Designing a minibinder for S-adenosyl-L-homocysteine hydrolase

A phenylalanine on a loop stands out in this otherwise mostly helical site, which also offers methionines, leucines, arginines and an aspartate. The target is S-adenosyl-L-homocysteine hydrolase from Sphingomonadales, possibly a single domain of it.

Target sequence: MLSATPAAAQTEVESATQLRRLDMMLMVTSLRCRFGSDNFQAGYEAFKRRHAATLRTAAEQALADMTRRMGRKSAIHAFDRLSTGMANSYGLGHPQLGCAELKQAAEHLLTIDGRPALVAAANSLLDGGDGATLLAQR

Starting minibinder, 65 residues: MNKKILIKLIKNSPADDEKFNKSLGEELFKLLGIKKDNPIYKKYLKKDPKKTYKQQLEEFIKELE

In silico complex, binder last:
């Protein structure tokens, strides 16, 4: 039979990568939004503190798995490509969300508990996502 | 890890986006523990009227490499 379960079928490596991308996206966009009325640098710092253990564990897991699968040199190259991709995708701002929506998203992320829920929020905000599900949770 | 994306953003940013480039440099120095009283901060993040912030930061990055 087909093995197509929805977003819940993400592997642990893919979910760890999405958490890293979420952190990078919020960091980059917070720097962009720093000089406007919707500055959310404090919100990004709170997000980092709230989810520090989850983000650290995900990063260690992703690196270990990539190193095992492709060797350390290739894993480092994949990491560099991830950074390049995030700079290209979000360096001029989030393509779907303005600073006000990103500030709200950072605030909502503080209320999320557990890695599966955080990954779902990341998926809603990345790769063409507009965060509609997350932001509707006023 | 955030160091690598900040370096990439600095290298890719438009030179005339001075506020954003300064902000990238400040975040990079925060990650590196370089505070405003450090001579490195004064050398690379105090505006040189003859350079853009992008130019100053690329000089710093070259010294890291």
């Amino acid at each position: 039979m087909l093995s197509a379960t929805p977003a819940a079928a993400q592997t642990e490596v893919e979910s760890a990568t999405q958490l890293r991308r979420l952190d990078m996206m919020l960091m980059v966009t917070s720097l962009r939004c720093r000089f406007g009325s919707d500055n959310f640098q404090a919100g990004y710092e709170a997000f980092k503190r709230r989810h520090a253990a989850t983000l650290r564990t995900a990063a260690e897991q992703a690196l270990a798995d990539m190193t095992r699968r492709m060797g350390r040199k290739s894993a480092i190259h994949a990491f560099d490509r991830l950074s390049t991709g995030m700079a290209n995708s979000y360096g001029l701002g989030h393509p779907q969300l303005g600073c006000a929506e990103l500030k709200q998203a950072a605030e909502h992320l503080l209320t999320i508990d557990g890695r599966p829920a955080l990954v779902a929020a990341a998926n809603s905000l990345l790769d063409g996502g507009d965060g509609a599900t997350l932001l509707a949770q006023r | 890890m955030n160091k690598k994306i900040l370096i990439k953003l600095i290298k890719n940013s438009p030179a005339d986006d001075e506020k954003f480039n300064k902000s990238l440099g400040e975040e990079l120095f925060k990650l590196l523990g370089i505070k405003k009283d450090n001579p490195i901060y004064k050398k690379y993040l105090k505006k040189d009227p003859k350079k853009t912030y992008k130019q100053q930061l690329e000089e710093f990055i070259k010294e890291l490499e």

The binder's first helix lies against target Met24, Val28, Asp80 and Thr84, and its second against Leu31, Arg32, Arg34 and that phenylalanine, Phe35. Each variant is made from and compared with the baseline, the best design so far. All structures and binding effects here are computed, and confirming them would take experiments.

Variant 1. K19N/E27M/K30N vs. the baseline: predicted weaker. In the second helix, Lys19 rests on target Phe35 and Glu27 on target Leu31, while Lys30 has no lasting partner on the target. The variant cannot be placed reliably, so its new contacts are unknown and no single edit can be blamed.

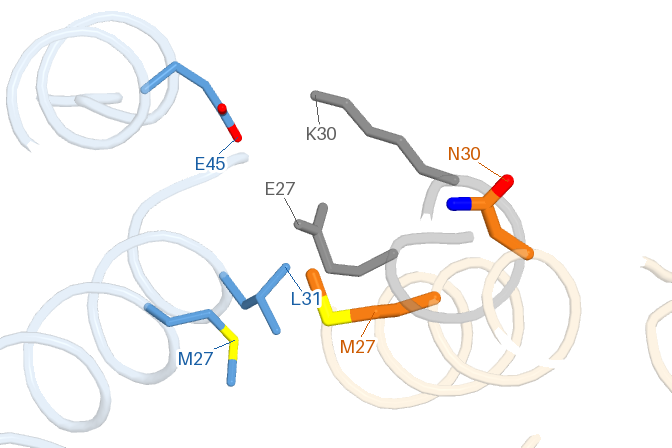
E27M and K30N with target Met27, Leu31 and Glu45; in close-ups, old side chains are gray, new ones orange and target residues blue. Only one of the repeated predictions is pictured each time, with dashes for its possible hydrogen bonds; the discussion ignores those that don't recur across predictions.

Variant 2. The K19L variant's predicted grip on the target is looser than before. Lysine can lay its long carbon chain on target Phe35 while keeping its charge in water. Leucine may reach the ring less well in this design, but without a trustworthy pose that remains a guess.

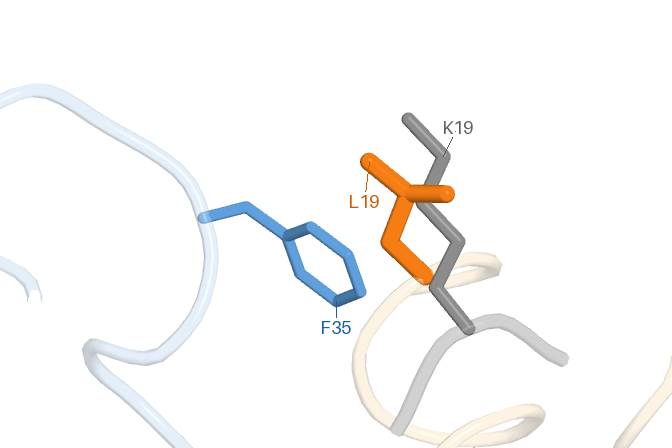
K19L beside target Phe35.

Variant 3. Introduce L24K and what you get is a decline in computed binding, with no dependable pose. Binder Leu24, in the second helix, only grazes target Leu31. Its main job may be hydrophobic packing within the binder, which a charged lysine would disturb.

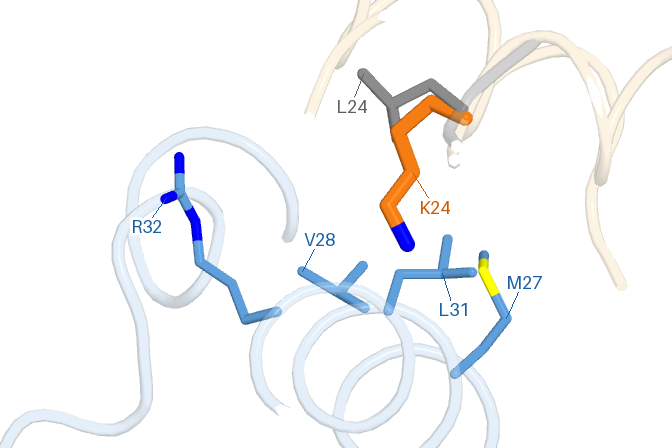
L24K laid onto the earlier pose, with target Met27, Val28, Leu31 and Arg32.

Variant 4. Versus the baseline, K4R/K19L/Y41F is predicted to be the stronger binder. Arg4, in the first helix, keeps lysine's salt bridge to target Asp80, and Leu19 lies on target Phe35. Position 41, in the third helix, stays off the interface. Binder Lys22 joins in at Phe35 and Met1 reaches target Met27, although Ile5 leaves target Val28. Binder Ser23 moves its hydrogen bond from target Arg34 to the backbone of Leu31. Since K19L alone does harm, its companions seem to matter, perhaps through arginine's broader hydrogen bonding. All three edits carry forward.

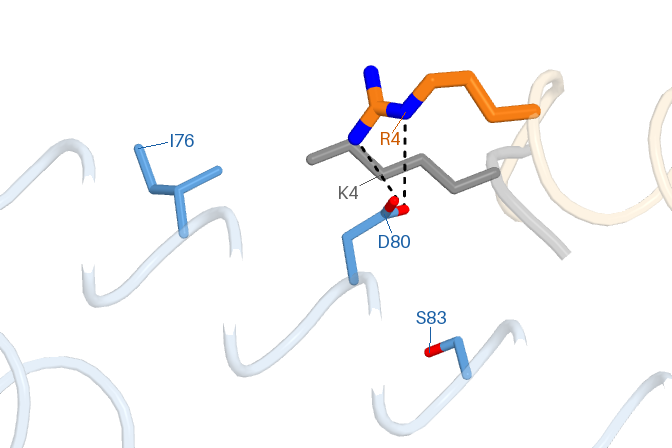
K4R with target Ile76, Asp80 and Ser83.

Variant 5. Taken as a whole, I5R/P14E/K22L is expected to bind far less tightly than the baseline. Ile5 in the first helix sits against target Met24 and Ser83, Pro14 in a loop against Leu92, and Lys22 in the second helix against Phe35. No reliable pose emerges, but putting charges at largely nonpolar contacts is a plausible cost.

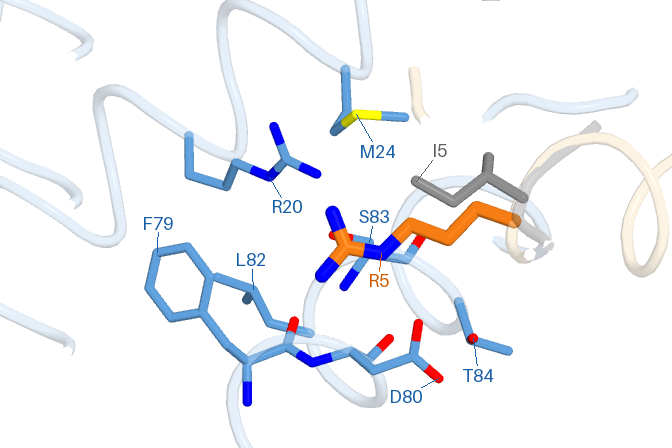
I5R laid onto the earlier pose, with target Arg20, Met24, Ser83 and Thr84.

Variant 6. L19E/S23A/E27K vs. the baseline: weaker in the prediction. Along the second helix, the edits put a carboxylate where leucine meets target Phe35, remove the hydroxyl bonded to target Leu31, and reverse the charge of another Leu31 neighbor. The variant's placement is uncertain, and the effects cannot be separated here.

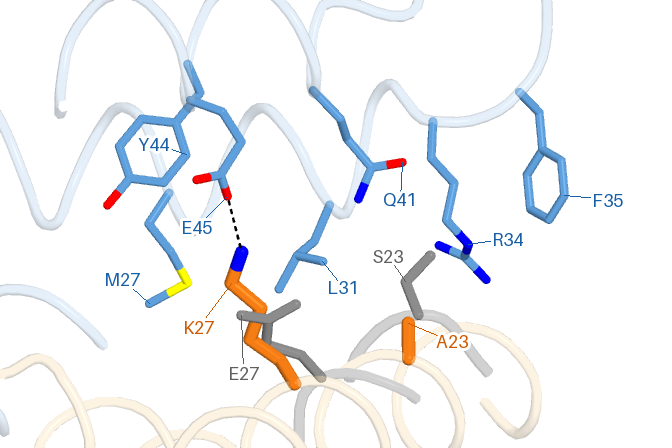
E27K and S23A with target Leu31, Arg34 and Phe35.

Variant 7. The modelled grip of R4F/L19T/L24F is far looser than before. Phenylalanine cannot replace Arg4's salt bridge to target Asp80, threonine offers target Phe35 less nonpolar surface, and a ring at binder position 24 may crowd the fold. Any of these could contribute, as the bound arrangement is unresolved.

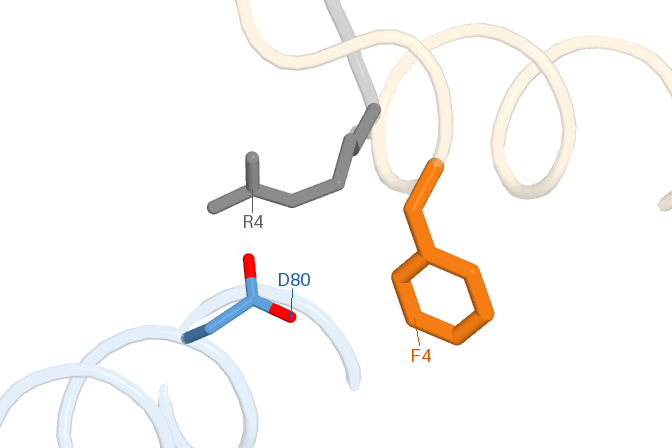
R4F laid onto the earlier pose, with target Asp80.

Variant 8. Introduce S23A and what you get is a large improvement in predicted binding. Alanine gives up serine's hydrogen bond to the target backbone but still nestles against Leu31 and Arg34, and binder Glu27 now also leans on Arg34. A hydroxyl must shed water to enter an interface, and this one's bond may not repay that cost. Alanine also favors a helix. S23A carries forward, and the loss in variant 6 now seems to stem from its companions.

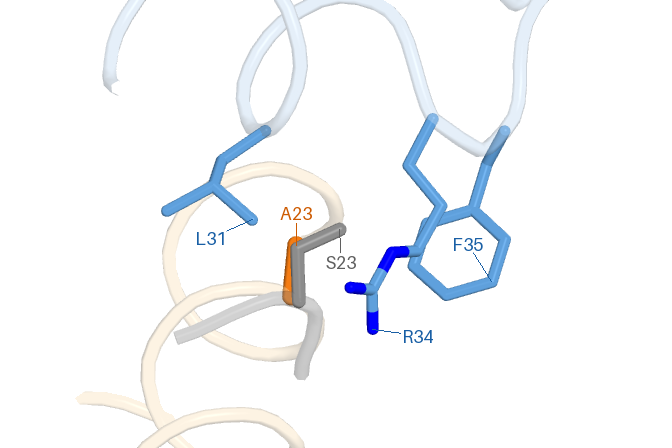
S23A with target Leu31, Arg34 and Phe35.

Variant 9. Versus the baseline, S13N/A15S/N38H is computed to be much the weaker binder. None of these loop positions steadily touches the target beforehand. Afterward Asn13 brushes target Asn88, Ser15 brushes Arg32, Gly91 and Leu92, and His38 stays clear. Binder Pro14 gains contact with Asn88, while Asn2 loses its hydrogen bond to target Asp80, which may explain part of the drop.

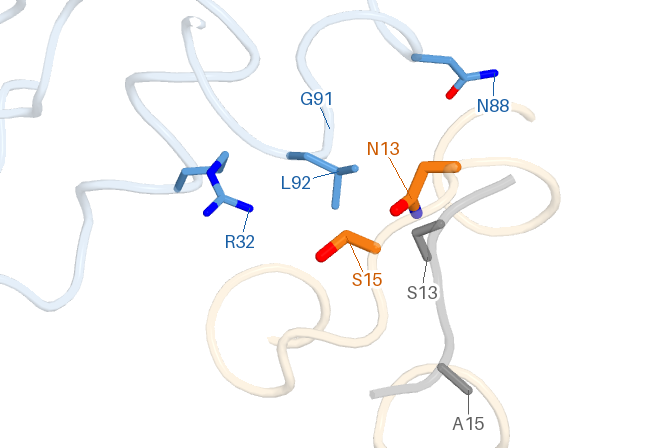
A15S and S13N with target Arg32, Asn88, Gly91 and Leu92, the old binder laid onto the new pose.

Variant 10. M1K/L9V/K22I is expected to hold the target far less tightly than the baseline does. Lys1 drops methionine's contact with target Met27. In the first helix, Leu9 reaches target Val28 and Asn88, whereas the shorter valine meets Ala87. Ile22 stays on target Phe35. Binder Asn2 also loses its bond to Asp80, and Glu27 its packing against Arg34, suggesting a general loosening.

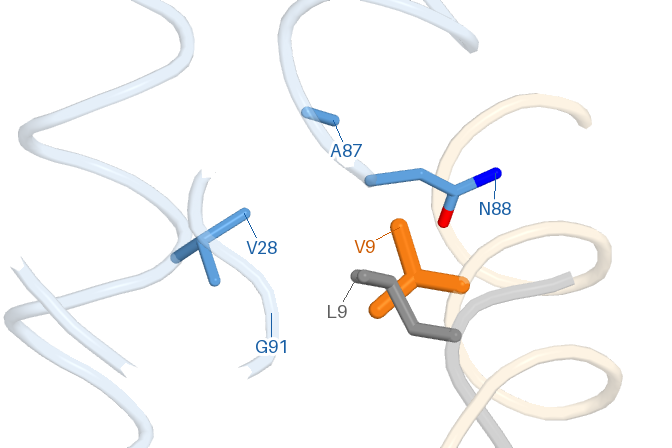
L9V with target Val28, Ala87, Asn88 and Gly91.

Variant 11. K8W/F20W/E27D vs. the baseline: predicted far weaker. Lys8, in the first helix, rests on target Thr84. In the second, Phe20 fits among target Val28, Leu31 and Arg32, and Glu27 forms a salt bridge with Arg34. Tryptophan may be too bulky and aspartate too short, though there is no credible pose to check.

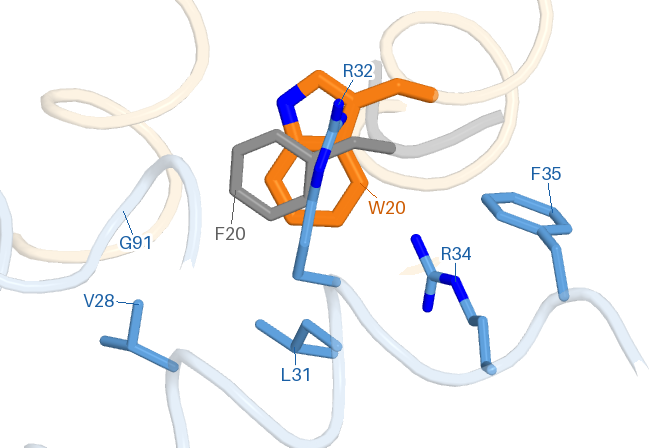
F20W with target Val28, Leu31, Arg32 and Phe35.

Variant 12. The N2D/L19F/K22A variant's computed grip is much looser than before, and its position on the target is unclear. Asn2, near the binder's amino terminus, hydrogen-bonds to target Asp80, which would tend to repel an aspartate. The other edits alter both side chains lying on target Phe35.

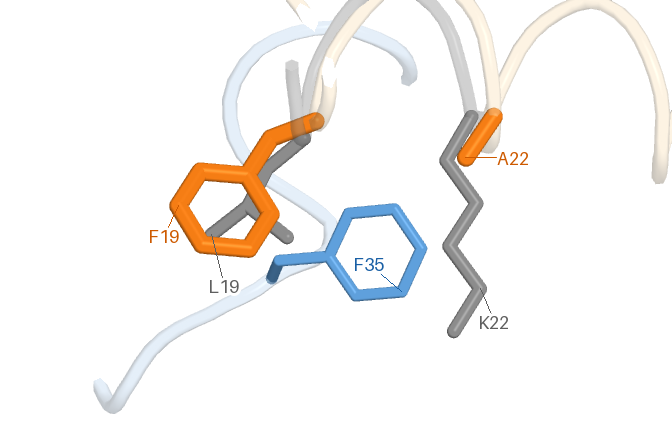
L19F and K22A beside target Phe35.

Variant 13. Introduce N12Y/L19F/F20Y and what you get is a steep decline in predicted binding, without a settled pose. Asn12, in the first helix, hydrogen-bonds to target Asn88, a geometry tyrosine is unlikely to match. Phe19 adds bulk by target Phe35, and Tyr20 brings a hydroxyl to a largely nonpolar contact. Their shares of the loss are unknown.

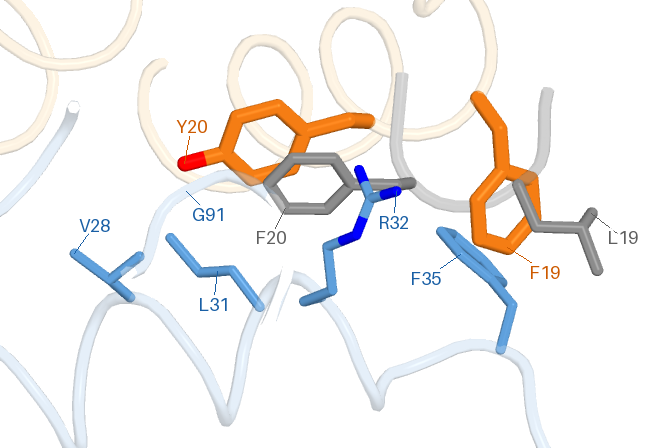
F20Y and L19F with target Val28, Leu31, Arg32 and Phe35.

Variant 14. Versus the baseline, K46A is modelled as the weaker binder. Neither lysine nor alanine at this loop position has a steady contact with the target, so the contacts do not explain the result.

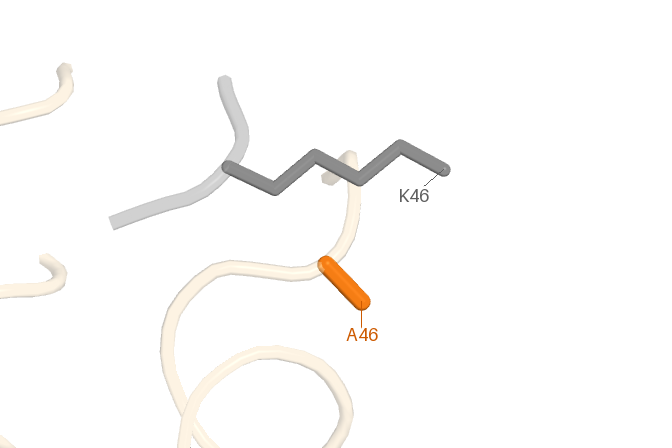
K46A, the old binder laid onto the new pose, with no target residue near enough to draw.

Variant 15. Taken alone, A23M is predicted to bind far less tightly than the baseline. Ala23 sits against target Leu31 and Arg34, and the methionine variant finds no convincing placement. Since alanine also outperforms serine, the likely reading is a tight space suited to a small nonpolar group.

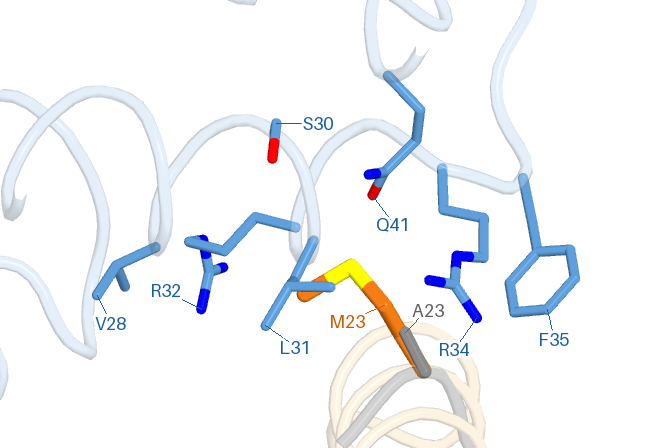
A23M laid onto the earlier pose, with target Leu31, Arg34 and Phe35.

Variant 16. S13N vs. the baseline: about equivalent in the prediction. The loop serine has no steady target contact, while asparagine skims target Arg32 and Gly91, and binder Phe20 loses touch with target Val28. The edit is not kept. Its neutrality suggests that the loss in variant 9 involves A15S, N38H or the combination.

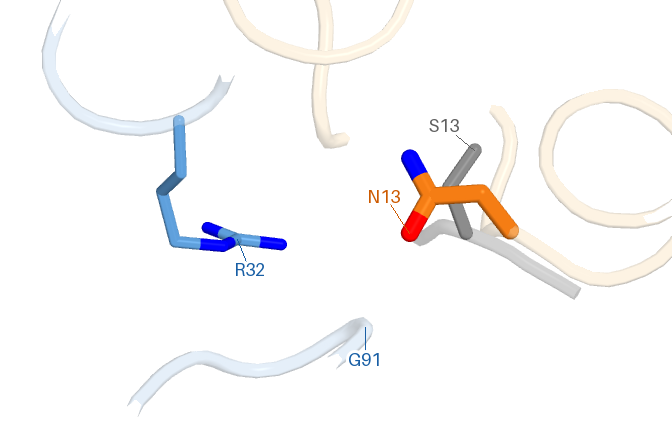
S13N with target Arg32 and Gly91.

Variant 17. The N12K/L19K/F41R variant's predicted grip is far looser than before. Lys12 touches target Asn88 without asparagine's hydrogen bond, and Lys19 only grazes target Phe35, where leucine fits closely. Arg41 remains off the interface, so any effect it has may come through the binder's fold.

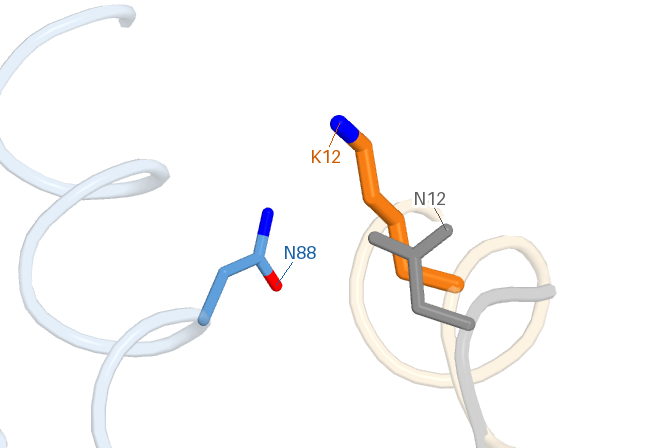
N12K beside target Asn88.

Variant 18. Introduce N12K/L19K/A23G and what you get is a large decline in computed binding. Lys12 again lacks the bond to target Asn88, although Lys19 does lie on Phe35. Gly23, with no methyl group, hardly reaches target Leu31 and Arg34 and may weaken the helix. The binder shifts: Lys8 meets target Asp80, while Met1, Asn2 and Pro14 let go of target Met27, Asp80 and Leu92, respectively.

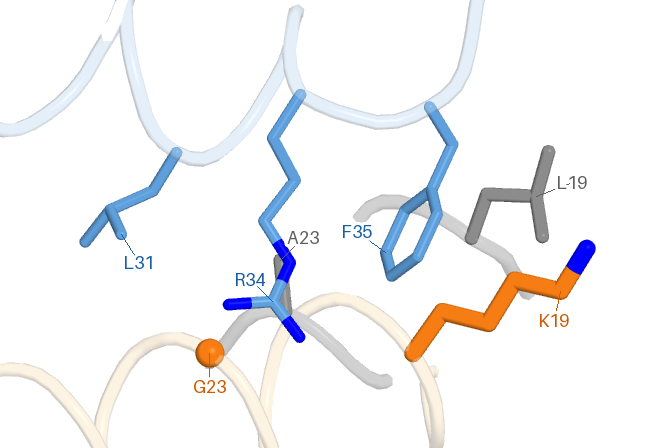
A23G and L19K with target Leu31, Arg34 and Phe35.

The best design is variant 8, which carries K4R/K19L/S23A/Y41F and is predicted to bind far better than the start.

Final sequence: MNKRILIKLIKNSPADDELFNKALGEELFKLLGIKKDNPIFKKYLKKDPKKTYKQQLEEFIKELE

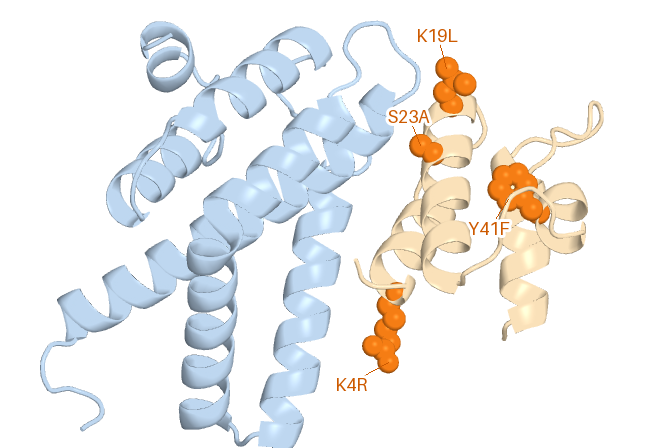
The final complex, with the target pale blue, the binder pale orange and side chains that differ from the start as orange spheres.

The predictions favor, most clearly, a small nonpolar side chain at binder position 23, against target Leu31 and Arg34: alanine beats both serine and methionine in single edits. Around it, the favored design sets aromatic Phe20 among target Val28, Leu31 and Arg32, and the carbon chains of Leu19 and Lys22 on Phe35. Leu19 is favored only in company with Arg4 and Phe41. Binder acids meet the target's arginines, Asp17 pairing with Arg32, and Glu26 and Glu27 with Arg34.

In and around the first helix, the predictions favor nonpolar Met1, Ile5, Leu9 and Pro14 against target Met27, Met24, Val28 and Leu92, respectively. Polar partners complete the interface, with Asn2 and Arg4 at target Asp80 and Asn12 at Asn88. These preferences rest on contacts and combined edits, so they are less certain, as are the cautions against new charges at nonpolar contacts and larger rings at positions 19 and 20. The predictions also favor keeping Leu24 and Lys46, since even a residue with little or no target contact can be costly to replace.